Changing a nanobody against a firefly S1 motif protein

The target is an S1 motif domain-containing protein from Photinus pyralis.

Target sequence: MDFNRILNKINAAGIGKERKLLKVHEMEVGKVYEIEKFKSIFNAYGRGIVCELTDHVAFFLPQRMAREINDETITQFNKLKMGVVLKQDIIDEGLPQIQLVPIETND

Starting nanobody, numbered sequentially rather than by an antibody scheme: QVQLQESGGGLVQAGGSLRLSCAASGSLGSGVIATWYRQAPGKQREWVATMANVRYILYASSVEGRFTLSRDNAKNTVYLQMNSLKPEDTAVYYCNLQLGGRDYWGQGTQVTVSS

The predicted pose of the binder on its target:
């Protein structure tokens, strides 16, 4: 009876599904969330982009941003140290303002 | 452990300027992320500006064009230059540094803009 439930827990751990989702309403305005990796994904809503953040957290880019970022751009972004920021300065249409930023590195 | 000291606040007339400083006790390094927030009495804390890269600085729309965020790594100090100050800029200003996966906060410095 518990076999499938136990198996599913084991397989979720093996796939690395320990990452928690960060939702926009949970973000601190102005804080830079460092991105370890950008990944494109395909789901029932089409193509999306997930940002794997530090501390085993993931953030899905809004679709309006994902549409502007092709796989070649993801490759270039993954060569850089990048972050994602919530700007909640003015939301005339009720949309959160999400921005990607380069993070300066020591050379 | 990094310790932060904010300074440069004070009383200024509308239209005036102030420069806030956030001095760190250790080396900042170019990878440090600096953010300023402010809080007026009876209001929630408000984001002001964020610098993750010296060439890519984000500002709240209420201060864009008037405030400039910068840093001097030799002095381990981040600056917020505030020009064309307005009474609504009156608040306690807080510096935050993100360094090595940790957040460091100063104690705040009062800015008061009179009309």
């Amino acid at each position: 009876m518990d076999f499938n439930r136990i198996l599913n827990k084991i397989n979720a751990a093996g796939i690395g599904k320990e990452r928690k989702l960060l939702k926009v309403h949970e973000m601190e305005v102005g804080k830079v969330y460092e991105i370890e990796k950008f990944k494109s994904i395909f789901n029932a809503y089409g193509r999306g982009i997930v940002c794997e953040l530090t501390d085993h957290v993931a953030f899905f880019l809004p679709q309006r941003m994902a549409r502007e970022i092709n796989d070649e751009t993801i490759t270039q972004f993954n060569k850089l140290k990048m972050g994602v920021v919530l700007k909640q300065d003015i939301i005339d249409e009720g949309l959160p303002q999400i921005q990607l930023v380069p993070i300066e590195t020591n050379d | 452990q990094v310790q932060l000291q904010e300074s440069g606040g004070g009383l200024v007339q509308a239209g005036g300027s102030l420069r806030l400083s956030c001095a760190a006790s250790g080396s900042l390094g170019s990878g440090v992320i600096a953010t300023w927030y402010r809080q007026a009495p009876g209001k929630q804390r408000e984001w002001v500006a964020t610098m993750a890269n010296v060439r890519y600085i984000l500002y709240a729309s209420s201060v864009e064009g008037r405030f400039t965020l910068s840093r001097d790594n030799a002095k381990n100090t981040v600056y917020l230059q505030m020009n064309s100050l307005k009474p609504e800029d009156t608040a306690v200003y807080y510096c935050n540094l993100q360094l090595g996966g940790r957040d460091y906060w100063g104690q705040g410095t009062q800015v008061t803009v009179s009309s």

All structures and effects described here are computed, not measured in experiments.

1. What happens with A52P/D103E, in the nanobody's CDR2 and CDR3? The mutant is predicted to bind more tightly and becomes the parent. P52 keeps the alanine's backbone hydrogen bond to target E104, while its nonpolar ring rests against target V101 instead of I103. E103 preserves the salt bridge to target K31 and adds side-chain contact with it, despite nearing the like-charged target E28. Either change could account for the gain.

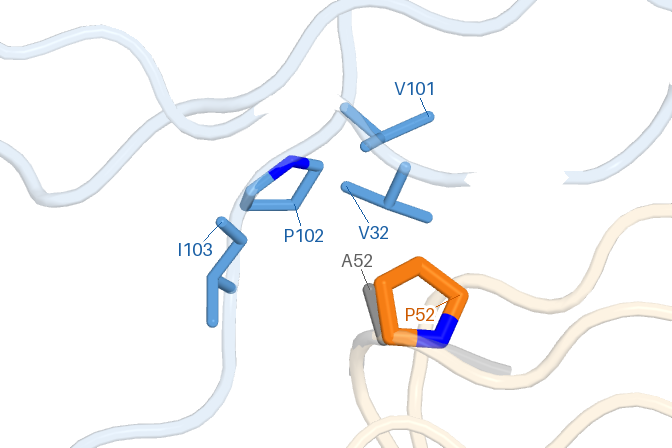
A52P beside target V32, V101, P102 and I103, with the old side chain gray, the new one orange and target residues blue. These views use one predicted model apiece and draw its polar contacts as dashes; a bond that most other predictions lack is treated as absent in the text.

2. How does T50I/N53D fare in CDR2? Predicted affinity falls sharply. In the parent, T50 hydrogen-bonds to the backbone of target G30, and N53 lies against target P102 and hydrogen-bonds to E104. The mutant has no reliable pose, so its contacts are unknown. Isoleucine lacks threonine's hydroxyl, and aspartate would put a negative charge beside E104; either might be costly.

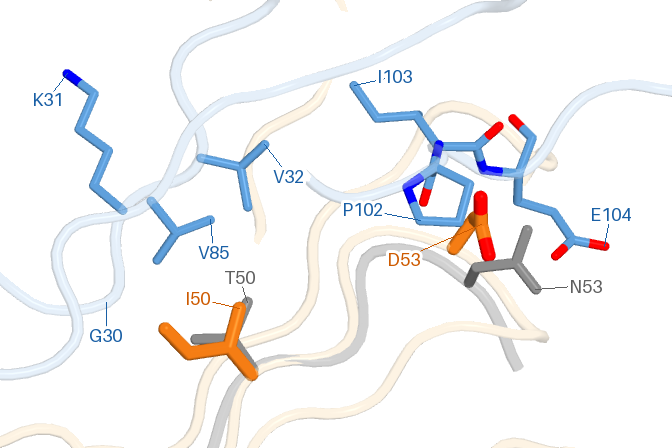
T50I/N53D overlaid on the parent's pose, near target G30, P102 and E104.

3. And if N53D is paired with P52F? This mutant is predicted to bind far more weakly, and again cannot be placed with confidence. Phenylalanine may be too bulky for proline's spot beside target V101. N53D is common to both losses, which makes repulsion from target E104 plausible, though it is never tested alone.

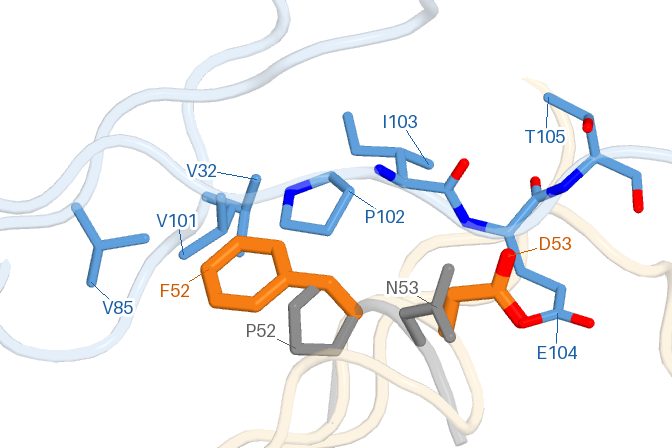
P52F/N53D overlaid on the parent's pose, near target V101, P102 and E104.

4. What about G31N/N53F, spanning CDR1 and CDR2? The modelled interface deteriorates badly. The nanobody's G31 makes a backbone hydrogen bond with target E104, whereas N31 only grazes that area. F53 still meets target P102 and E104, but its ring cannot replace asparagine's hydrogen bond. Nanobody S30 also loses side-chain contact with target N106. Weaker anchoring along this loop may explain the drop.

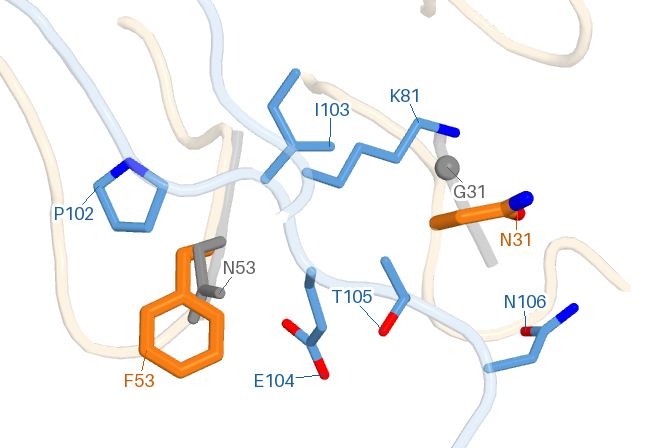
G31N/N53F near target K81, P102, E104 and N106.

5. What does T35R do at the end of CDR1? It is predicted to be beneficial, and it joins P52 and E103 in the parent. The short threonine hardly reaches target G30. Arginine extends along target K31 and forms a salt bridge with E28. Since this is the only change, the gain belongs to it, probably because a long, positive side chain finds an acidic partner that threonine cannot.

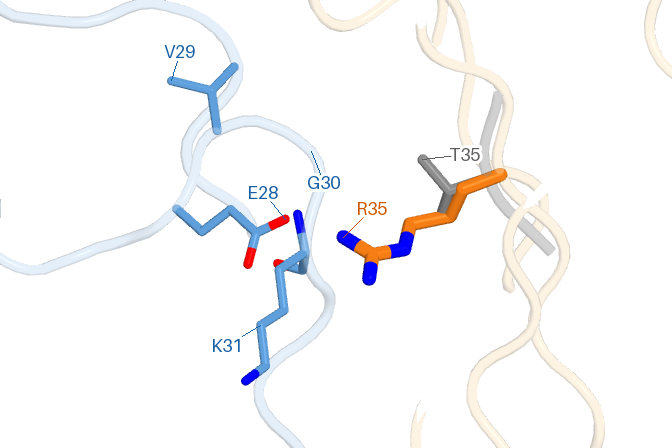
T35R beside target E28, V29, G30 and K31.

6. Where does S30T/R35M take CDR1? Predicted affinity falls. T30 gives up serine's snug contact with target T105 and N106, though it hydrogen-bonds to both. Methionine is long but uncharged, so it loses the salt bridge to target E28 and only brushes G30 and K31. That lost bridge is the likelier cause, and a new hydrogen bond from framework S61 to target D89 apparently cannot compensate.

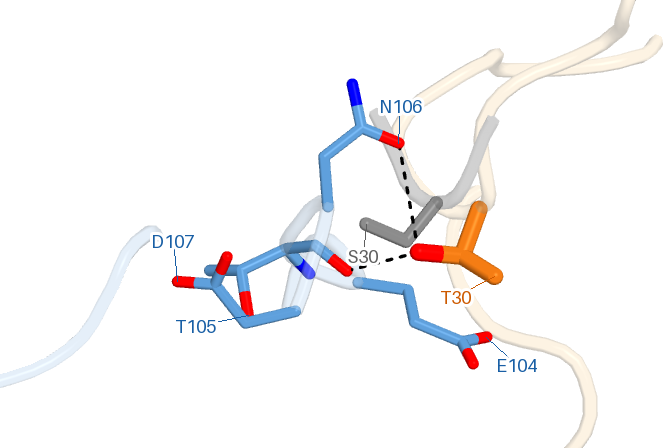
S30T beside target E104, T105, N106 and D107.

7. Does V54H in CDR2 make a difference? The change is predicted to be neutral, so the parent stays. Histidine keeps valine's contact and backbone hydrogen bond with target E104 and adds a side-chain hydrogen bond to it. Meanwhile, nanobody S30 loses touch with target T105. An extra hydrogen bond need not help, perhaps because water competes for the same groups.

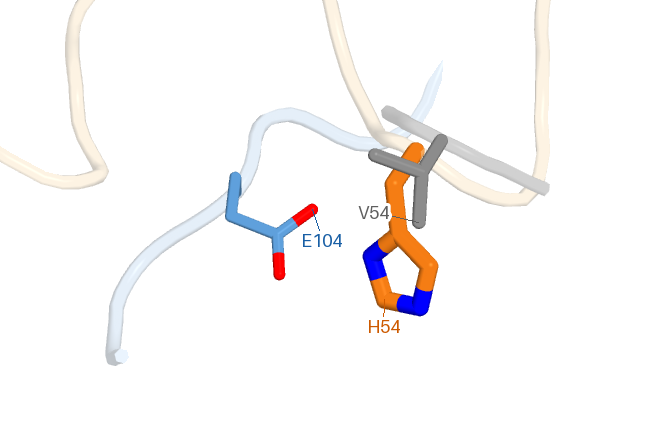
V54H beside target E104.

8. What comes of T50N/L58V in CDR2? The mutant is predicted to bind much more weakly. N50 retains the hydrogen bond to target G30, but the shorter V58 leaves leucine's nonpolar partners, target V85 and V101, for K87 and Q99. Framework Y37 loses its hydrogen bond to target V29, and nanobody N53 and V54 fit less closely against E104, although R35 and N53 gain hydrogen bonds. Lost hydrophobic contact is a reasonable suspect, but T50N may contribute.

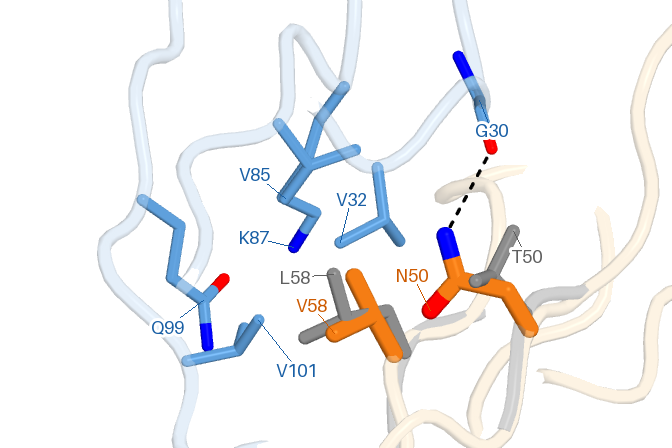
T50N/L58V near target G30, V85, K87, Q99 and V101.

9. How about Y56F/L58E, also in CDR2? The modelled interface deteriorates. Without tyrosine's hydroxyl, F56 cannot hydrogen-bond to target Q99, and it keeps contact with P102 but not V101. E58 trades target V85 and V101 for a salt bridge with K87, while framework R45 gains one with target E28. The new charge pairs seem a poor exchange for covering the valines.

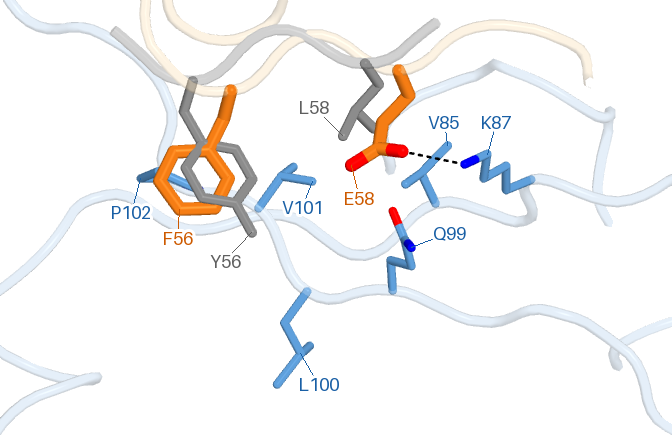
Y56F/L58E near target V85, K87, Q99, V101 and P102.

10. What if Y56F comes with the CDR1 change I33V? Predicted affinity holds about steady, and the parent is kept. The smaller V33 retains target V32 but no longer reaches I103. F56 lacks the hydrogen bond to target Q99 yet covers both V101 and P102. Nanobody N53 and V54 loosen against target E104, though N53 gains a hydrogen bond there. The hydroxyl thus looks dispensable, pointing to L58E as the previous mutant's main problem.

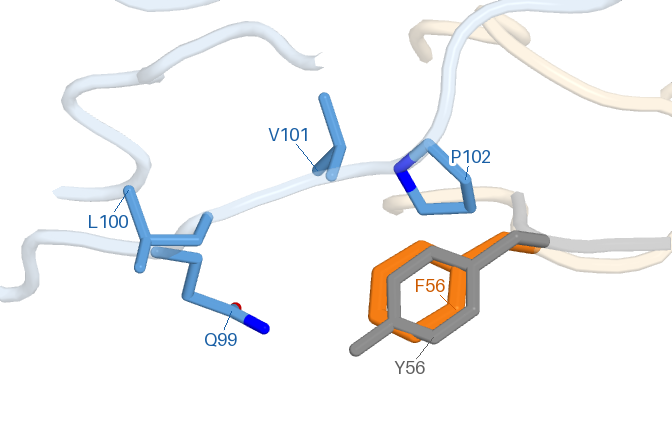
Y56F beside target Q99, L100, V101 and P102.

11. What is the effect of I33L/R35G in CDR1? Predicted affinity drops steeply. L33 touches target V32 but not I103, while glycine gives up arginine's hold on E28 and K31 and makes no lasting contact. Nanobody P52 also loses target I103, and S30 its hydrogen bond to N106. Because V33 tolerates losing I103, R35G is the stronger suspect; glycine may also make the nanobody's backbone too flexible.

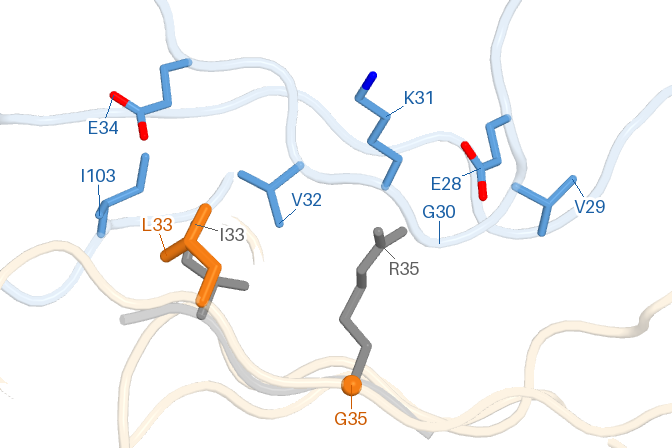
I33L/R35G near target E28, K31, V32 and I103.

12. How does the design respond to G31I in CDR1? The modelled interface is about as good as before, and the change is not kept. In the current parent, G31 only skims target E104. Isoleucine makes similarly faint contact from I103 to N106, and nanobody S30 loses touch with T105. There is evidently room for a side chain here, which shifts suspicion in mutant 4 toward N53F.

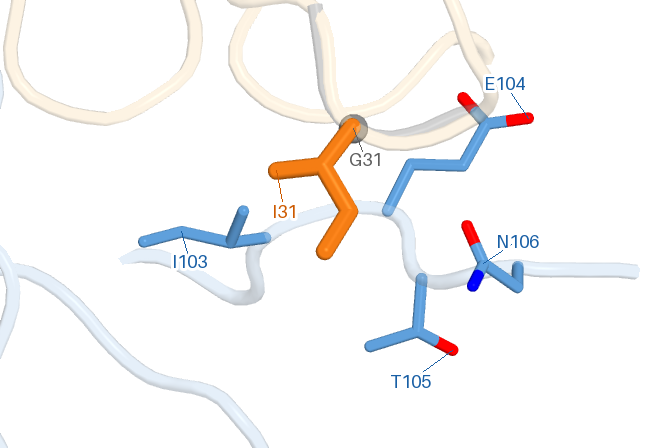
G31I near target I103, E104, T105 and N106.

13. What happens when P52A/E103D restores two starting residues? The pair is predicted to be neutral, and the parent stands. Proline now contacts both target V101 and I103; alanine keeps only I103, along with the backbone hydrogen bond to E104. D103 still bridges to target K31. Nanobody S30 and N53 also lose some contact. With R35 present, the first mutant's advantage is no longer apparent, and the contacts do not explain why.

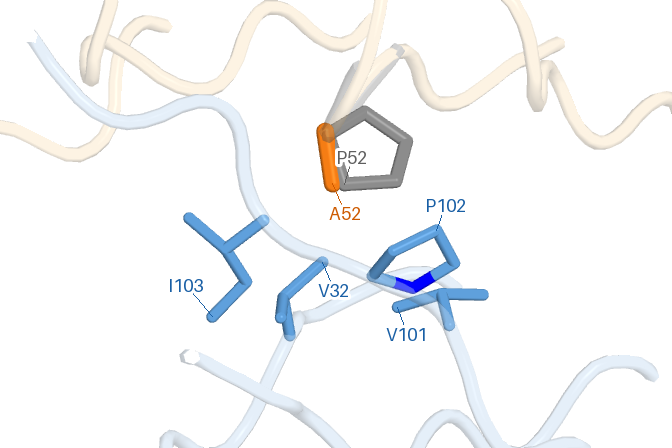
P52A beside target V32, V101, P102 and I103.

14. What does the larger ring of Y56W do in CDR2? Predicted affinity is essentially unchanged, so tyrosine stays. Tryptophan covers target V101 and P102 as tyrosine does, without the hydrogen bond to Q99. Together with mutant 10, this suggests that an aromatic face matters more here than its exact size or polar group.

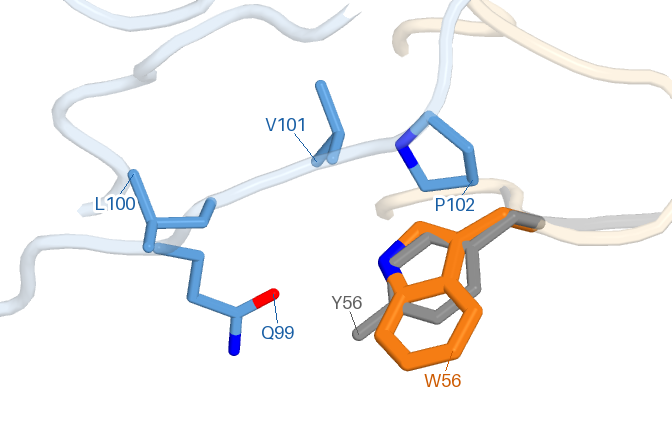
Y56W beside target Q99, L100, V101 and P102.

15. How does S30R/P52L play out across CDR1 and CDR2? The mutant is predicted to bind more weakly. R30 leaves target T105 and N106 for a salt bridge with D107. L52 contacts target V32 and V101 but loses I103 and the backbone hydrogen bond to E104. Nanobody I33, N53 and V54 also lose interactions along target P102 to E104, although framework R45 gains a bridge to E28. Leucine's bulk may push this stretch away, but either change could be responsible.

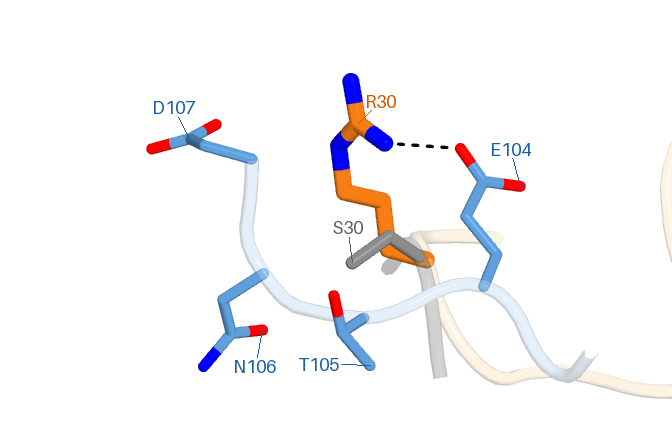
S30R beside target E104, T105, N106 and D107.

16. What about P52V/E103D, in CDR2 and CDR3? The predicted effect is neutral, leaving the parent in place. Valine preserves contact with target V101 and I103, though not the backbone hydrogen bond to E104, and D103 keeps the bridge to K31. Nanobody S30 loses target N106, N53 swaps its contact with P102 for a hydrogen bond, and R55 gains a salt bridge with E104. These shifts may roughly cancel.

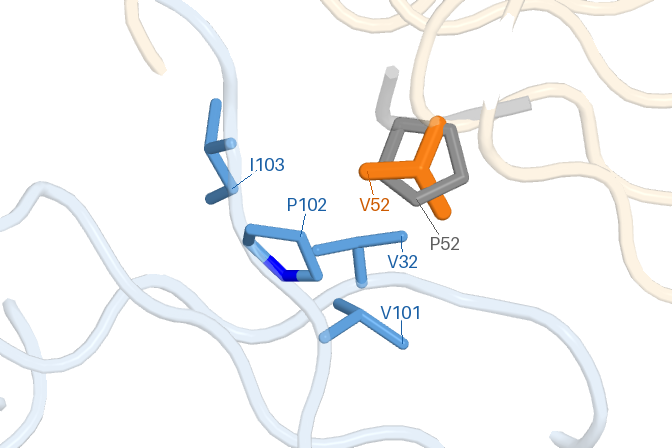
P52V beside target V32, V101, P102 and I103.

The best design overall is mutant 5, carrying T35R/A52P/D103E. It has a confidently modelled interface and is predicted to bind more tightly than the starting nanobody.

Final sequence: QVQLQESGGGLVQAGGSLRLSCAASGSLGSGVIARWYRQAPGKQREWVATMPNVRYILYASSVEGRFTLSRDNAKNTVYLQMNSLKPEDTAVYYCNLQLGGREYWGQGTQVTVSS

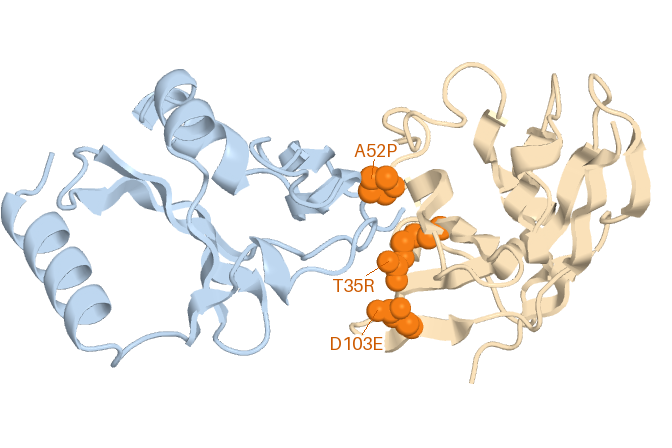
The final complex, with the target pale blue, the nanobody pale orange and side chains that differ from the start as orange spheres.

What does this target want from a binder? Around its E28 to V32 loop, the predictions favor complementary charges: arginine at nanobody position 35 for target E28, the best-supported gain, and either acidic residue at 103 for K31. Nanobody Y37, T50 and Q98 hydrogen-bond to this loop's backbone, and W47 rests against it, though only T50 is varied here.

Over the target's strand residues V85, V101 and P102, the predictions favor nonpolar cover, with leucine at nanobody position 58 and an aromatic ring at 56. Along target I103 to N106, they favor a compact residue at 52 (proline, alanine or valine), asparagine at 53 and serine at 30. Positions 31, 33 and 54 tolerate some variation.

The changes to avoid, on these predictions, are removing R35, replacing T50, putting bulk at 52, placing an acid or a ring at 53, and shortening or charging 58. These cautions all come from paired changes, so the blame on any one residue is an inference.